User: A phenylalanine sits on a strand of my target, an SH3b domain-containing protein from Thiodictyon, with a helical minibinder lying across it.

Target: MKAIIMASLLVLTASAATYAGDDVCFGRVTGISDRYNPAKGSGFLALRAGPTPSATQLGELFQGDRVVVLKRRGGWLNIIADNQQQGWVSSKYISSSCK

Starting binder: DKVEKILKFLKKLEKILSKKSPEEKAEILDKYLKKGAEEEEDESLKNIFKYMLKFFYKQVAKVKDEEDQELLFRAIIKIFTMKVIEEYKKEKKQ

Predicted starting complex, target first:
Amino acid sequence: MKAIIMASLLVLTASAATYAGDDVCFGRVTGISDRYNPAKGSGFLALRAGPTPSATQLGELFQGDRVVVLKRRGGWLNIIADNQQQGWVSSKYISSSCK
Amino acid sequence: DKVEKILKFLKKLEKILSKKSPEEKAEILDKYLKKGAEEEEDESLKNIFKYMLKFFYKQVAKVKDEEDQELLFRAIIKIFTMKVIEEYKKEKKQ
Repeated sequence: MKAIIMASLLVLTASAATYAGDDVCFGRVTGISDRYNPAKGSGFLALRAGPTPSATQLGELFQGDRVVVLKRRGGWLNIIADNQQQGWVSSKYISSSCK
Repeated sequence: DKVEKILKFLKKLEKILSKKSPEEKAEILDKYLKKGAEEEEDESLKNIFKYMLKFFYKQVAKVKDEEDQELLFRAIIKIFTMKVIEEYKKEKKQ
């Protein structure tokens, strides 16, 4: 009885340490002009396929849009937007609770 | 491939969760993830279910804001999918 309980606790703690991934956190798009002008590249935050400015643009996010933040890579955040689009955005334009 | 089996499971689960309230989603996720974590015979698959279950409980305990909870549950399957794929890529590199 005691040996089974201790083995279970040991396995549980080891599994917890090994498989505890990065927490998600939440954010909002900030610092984006309310005036949409895609010809000037203003009024939206580009959602990109990778964490670089040269990565293919997959979509646009707008001031106040909410995001789930999955991961940081340098100055870029991997996010899921409220409409379920997924990609990378510049962290400069996300206000978040991430630490 | 164990990762492919999990990804198929997640697609099925996404359909089951469609149009459910956050409370209903939480009950369904607890049921299915716990079943996999306790009953799955393949140890590698069982460990993936344990990972997802632990991650799910951790987020539910940490996320207190109602709007954040709503966003979490709407995105929960995509979050699981991304986490599983990223773990697979790490293992493949090694």

How do they meet?

Expert: The phenylalanine is target F26. Binder helix 4 covers it and the neighbouring strands, including R66, V68 and I80, while helix 3 faces the loop carrying D22, D23 and V24. Every structure and outcome here is computed, so binding is a prediction and nothing is measured. Mutations are always in the binder, the residues they touch are the target's, and each design is built on and compared with the best so far, the incumbent.

User: What does K58→R + E67→I + D68→Y + M82→S do? K58 pairs with target D23, E67 with R28 and R66, and D68 with R66 while touching F26. M82 rests on L70.

Expert: Predicted binding is about the same, so the starting design stays. In a shifted pose, R58 keeps D23, I67 leans on R66, Y68 reaches F26, G27 and R66, and S82 loses contact. New packing and a salt bridge from binder D65 to R66 may offset the losses.

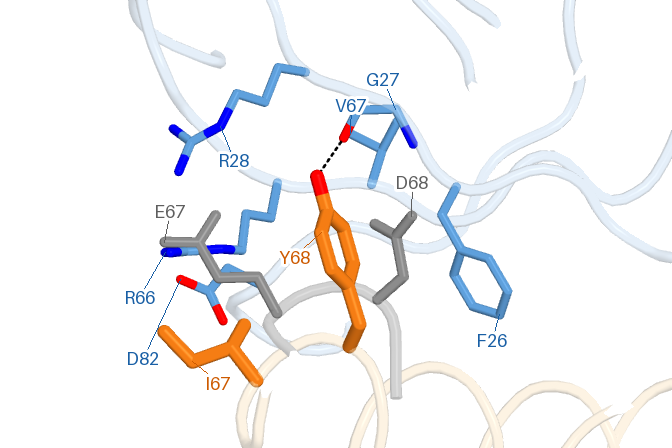
D68→Y and E67→I near target F26, G27, R28 and R66, with old side chains gray, new ones orange and target residues blue. Throughout, dashed lines are the polar contacts of just the one model drawn; the text goes by what most predictions agree on, which may be fewer bonds.

User: And Y51→F + E67→L + K83→E + E86→V? Besides E67's salt bridges, K83 hydrogen-bonds to the backbone of target D22, E86 grazes K71, and Y51 has no lasting partner.

Expert: This design is predicted to bind worse. The pose moves, bringing E83 to target A20 and V86 to Y19. L67 holds only the backbone of R66, and binder D68 loses its salt bridge there too, which may contribute.

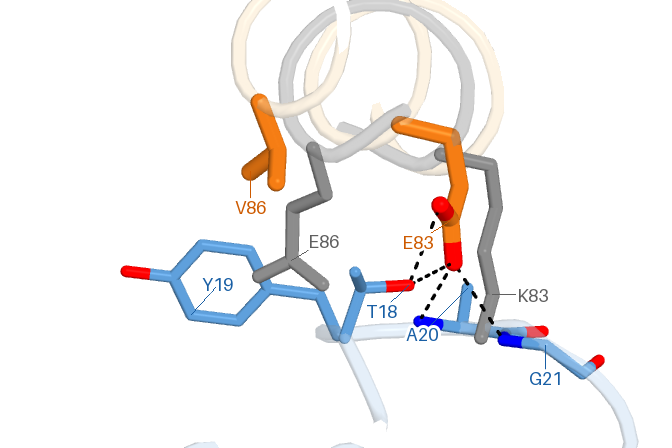
K83→E and E86→V beside target T18, Y19, A20 and G21.

User: What about L71→N alone? This helix 4 leucine nestles among target F26, R66, V67, V68 and D82.

Expert: The prediction is worse binding, with no reliable placement of the binder. Asparagine is similar in size but polar, so it probably cannot replace leucine against this largely nonpolar patch.

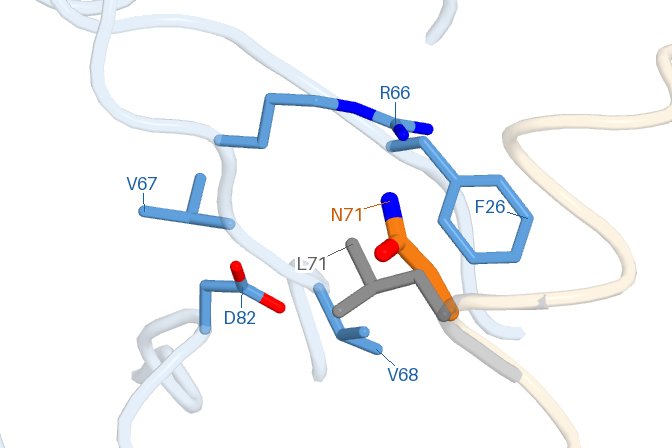
L71→N on the earlier pose, among target F26, R66, V67, V68 and D82.

User: How about F55→W, in helix 3? The phenylalanine only brushes target D22 and V24.

Expert: It is predicted to bind better and becomes the incumbent. W55 lies against both residues and hydrogen-bonds to the D22 backbone. Tryptophan's larger ring and NH donor seem to suit this loop. Binder Y51 also gains a hydrogen bond to D22, and K83 a salt bridge.

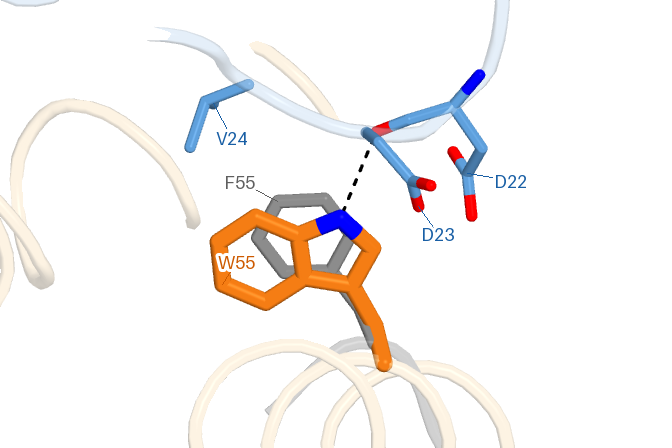
F55→W beside target D22, D23 and V24.

User: What happens with Q59→T + L72→V + R74→H? Q59 hydrogen-bonds to target D23, L72 sits on F26, and R74 pairs with D82.

Expert: Predicted binding is far worse, and the model cannot settle on an arrangement. Each replacement is shorter and might fall short of its partner, but their effects cannot be separated.

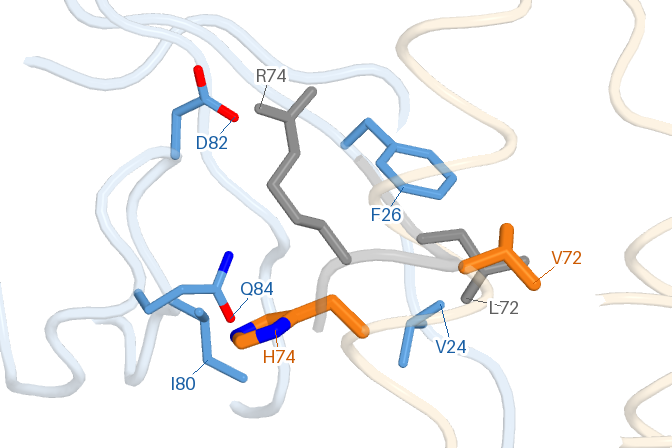
R74→H and L72→V on the earlier pose, near target V24, F26, I80, D82 and Q84.

User: And D68→N + R74→K + E86→D? In the incumbent, D68 touches target F26, R74 pairs with D82, and E86 with K71.

Expert: Together they are predicted to bind better, and all three carry forward. The pose shifts, each new residue keeps its predecessor's partner, and binder I79 gains contact with target V68. A neutral amide may be more comfortable beside F26 than a carboxylate, but no mutation can be credited alone.

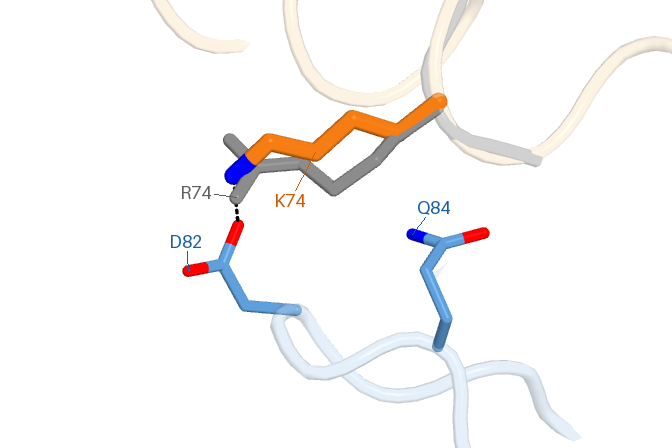
R74→K near target D82 and Q84.

User: What of K58→E + F73→Y + I79→V + E87→M? K58 pairs with target D23 and I79 rests on V68, while F73 and E87 have no regular contact.

Expert: The model expects worse binding. E58 loses D23, V79 only skims the target, and in the altered pose binder L72 comes off F26. Placing an acid near an aspartate and trimming a nonpolar contact are both plausible costs.

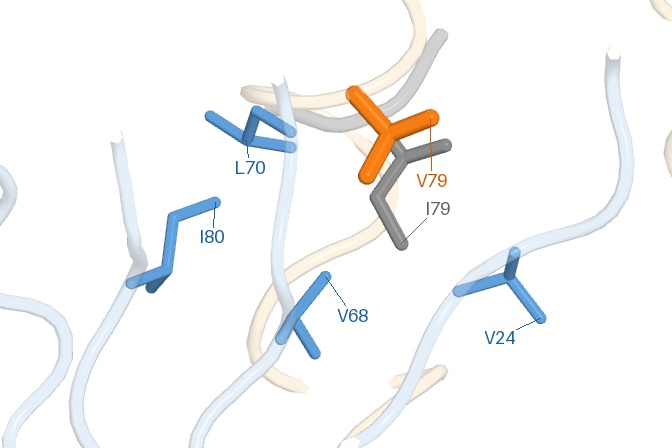
I79→V near target V24, V68, L70 and I80.

User: How does L53→F + K62→Q + L71→H + A75→R fare? K62 pairs with target D23, L71 fills the patch beside F26, and A75 lies against V68 and I80. L53 is not in steady contact.

Expert: It is predicted to bind far worse, without a dependable pose. Histidine makes position 71 more polar, arginine may crowd the space alanine occupies, and glutamine removes a charge facing D23. Any of these could contribute.

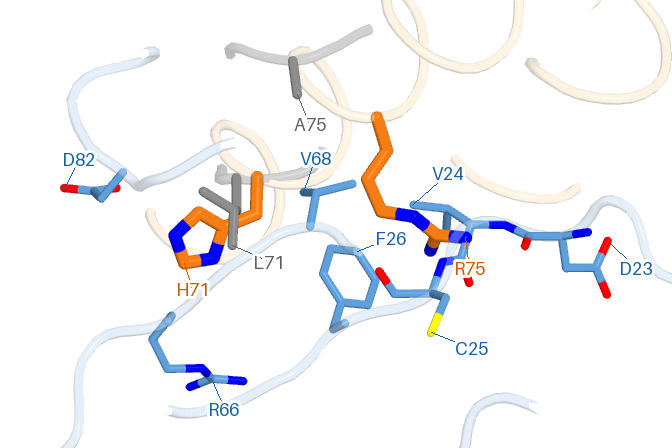
L71→H and A75→R on the earlier pose, near target V24, F26, R66 and V68.

User: Then K34→R + E67→Q + L72→G + K83→I? E67 pairs with target R66, L72 covers V24 and F26, and K83 holds D22 by charge and a backbone hydrogen bond. K34, in helix 2, has no partner.

Expert: Binding comes out far worse in the prediction, and the placement is uncertain. Glycine removes a nonpolar side chain and tends to destabilize helices. That is one possible cause, alongside the loss of charges at 67 and 83.

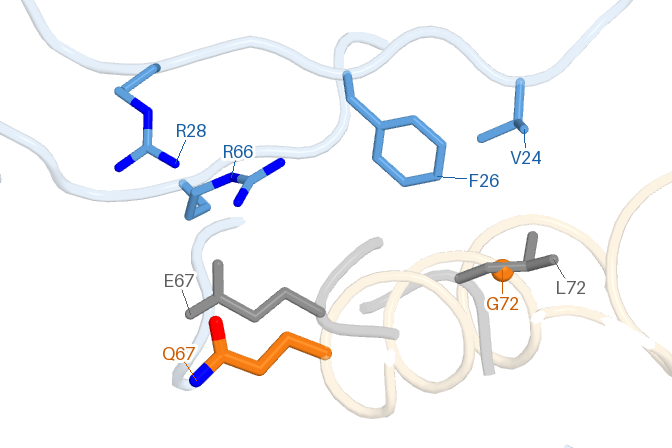
E67→Q and L72→G on the earlier pose, near target V24, F26, R28 and R66.

User: What about W55→Y + K83→E + E87→L? W55 and K83 both hold target D22, W55 also touches V24, and E87 makes no lasting contact.

Expert: This one is predicted to bind far worse, with no trustworthy complex to inspect. Shrinking the ring and reversing a charge beside D22 may together loosen the grip on that loop.

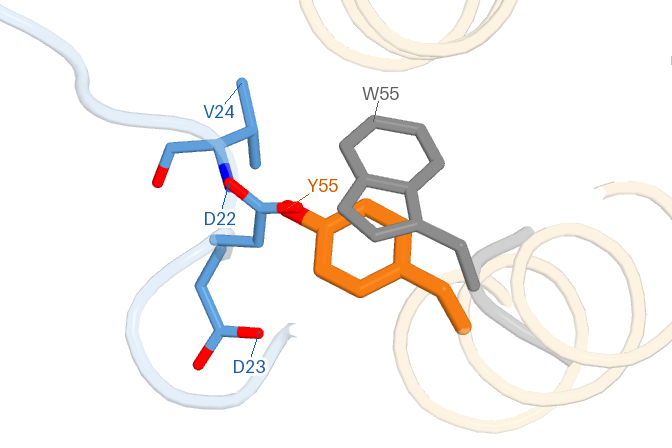
W55→Y on the earlier pose, beside target D22, D23 and V24.

User: And K50→M + K58→H + K62→N + L71→D? K50 grazes target L12, the other lysines pair with D23, and L71 sits beside F26.

Expert: The predicted result is far worse binding and an unresolved pose. D23 loses its lysine partners, while a carboxylate would be forced against nonpolar residues and near target D82. Either could be costly.

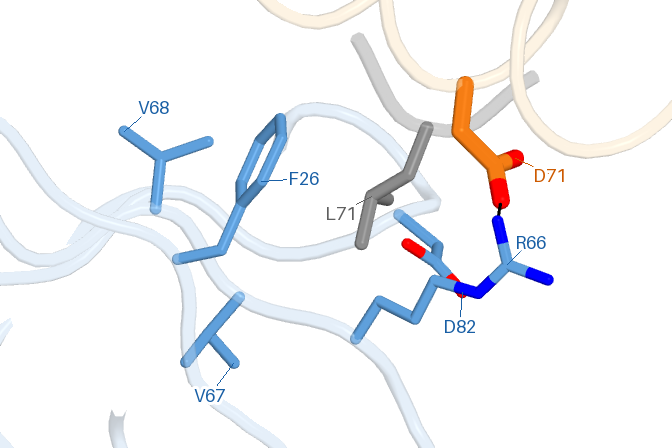
L71→D among target F26, R66, V67, V68 and D82.

User: What does A26→K + F56→Y + L71→S + K74→Y give? L71 occupies the same patch, K74 pairs with target D82, and binder A26 and F56 have no steady contacts.

Expert: It is predicted to bind worse. In a shifted pose, S71 touches F26 and hydrogen-bonds to D82 but no longer reaches R66, V67 or V68. Y74 trades the salt bridge for packing and a backbone hydrogen bond. These polar contacts probably fail to repay the lost leucine.

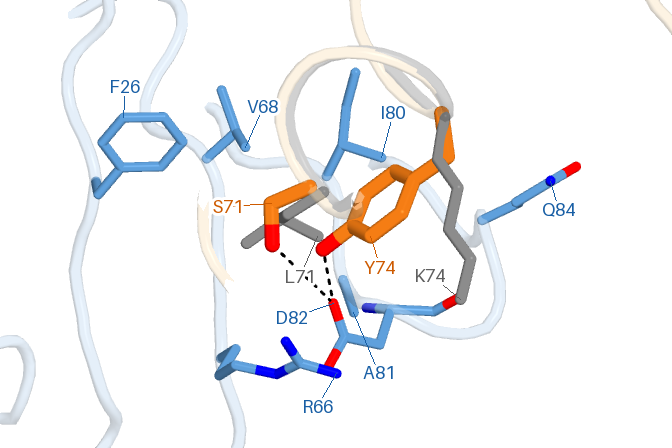
L71→S and K74→Y near target F26, R66, V68, I80, D82 and Q84.

User: How about K78→V by itself? This helix 4 lysine lies on target I80.

Expert: The model predicts far worse binding and offers no convincing pose. Lysine's long carbon chain can serve as a packing surface, and branched valine is less suited to a helix. Either may matter, though the contacts do not establish the cause.

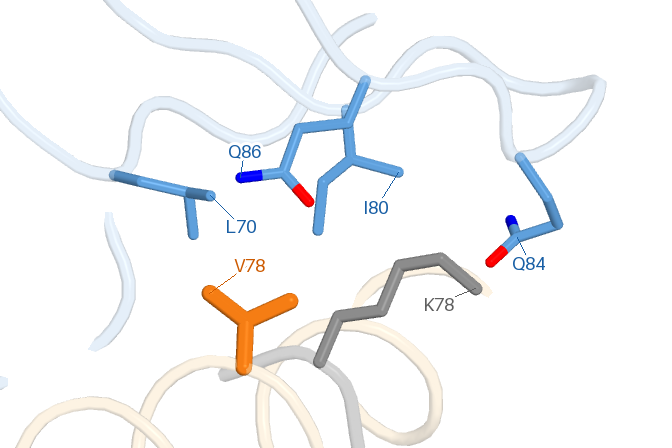
K78→V on the earlier pose, near target L70, I80, Q84 and Q86.

User: And N47→E + E87→L + K90→A? None of these residues touches the target consistently.

Expert: Predicted binding is essentially unchanged, so the incumbent stays. The pose shifts, but the replacements find no lasting partners either, which probably explains the indifference.

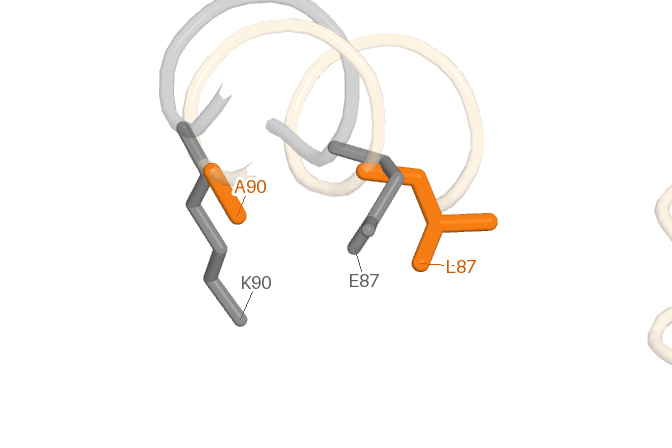
E87→L and K90→A, with no target residue close enough to draw.

User: What about V3→F + K62→R + Q69→K + M82→K? K62 pairs with target D23, M82 touches L70 and K71, and V3 and Q69 have no regular partners.

Expert: The combination is predicted to bind better and takes over as incumbent. R62 keeps D23 and adds a hydrogen bond to the V24 backbone. K82 still lies on L70, though binder D86 loses target K71 as the pose shifts. Arginine's extra donors may help, but its contribution is not isolated.

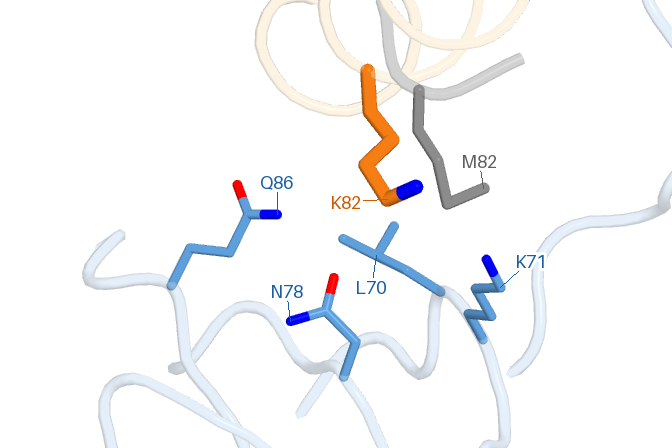
M82→K near target L70, K71, N78 and Q86.

User: And W55→Y + K78→V + K83→E? W55 holds target D22 and V24, K78 lies on I80 and Q84, and K83 now only brushes D22.

Expert: Worse binding is predicted. The pose moves, with Y55 keeping the D22 hydrogen bond but leaving V24, and E83 meeting Y19 and A20. V78 does reach I80, Q84 and Q86, so lost reach is an unlikely general explanation for valine's showing. The contacts single out no cause.

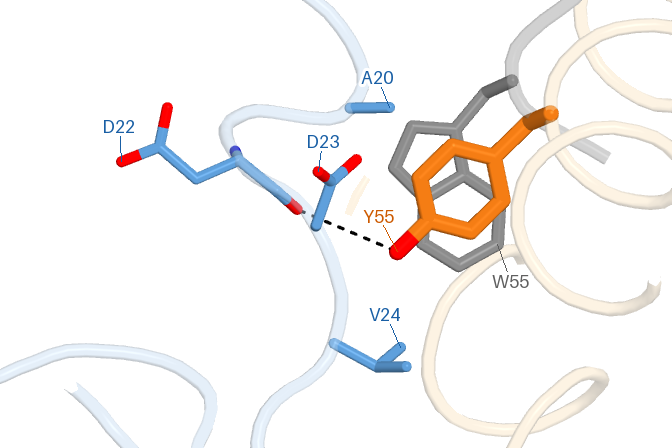
W55→Y near target A20, D22, D23 and V24.

User: Which design comes out best overall?

Expert: It carries V3→F + F55→W + K62→R + D68→N + Q69→K + R74→K + M82→K + E86→D. It is predicted to bind far better than the start, with a confidently modelled interface.

Final binder: DKFEKILKFLKKLEKILSKKSPEEKAEILDKYLKKGAEEEEDESLKNIFKYMLKWFYKQVARVKDEENKELLFKAIIKIFTKKVIDEYKKEKKQ

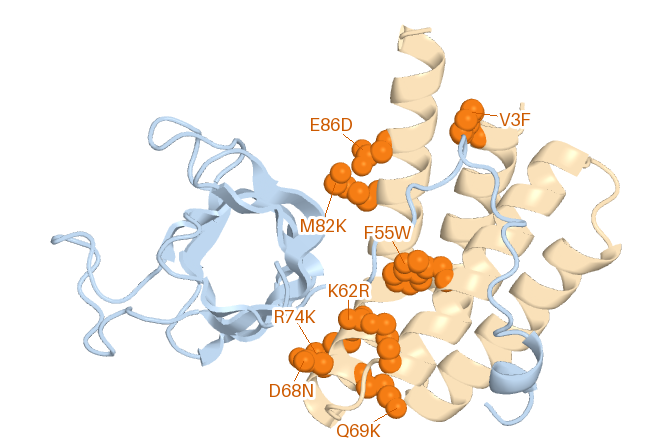
The final complex, with the target pale blue, the binder pale orange and side chains that differ from the start as orange spheres.

User: So what does this target want from a binder?

Expert: The predictions favor nonpolar cover over target F26, V68 and I80, supplied by binder L71, L72, a small A75 and I79. Leucine 71 has the clearest support, since every design with a polar or charged replacement fares worse, including a lone substitution. Lysine at 78 also beats valine in a direct comparison.

At the target's acidic loop, they favor tryptophan at binder 55, the one gain traced to a single mutation, with Q59 donating hydrogen bonds and positive side chains at 58 and 62 facing D23. Binder K74 and E67 complement target D82 and R28, although their support comes only from combined mutations.

The changes to avoid, on these predictions, are polar residues at 71, valine at 78 and, less certainly, smaller side chains at 55, 72 or 79, bulk at 75, and acids at 58 or 83.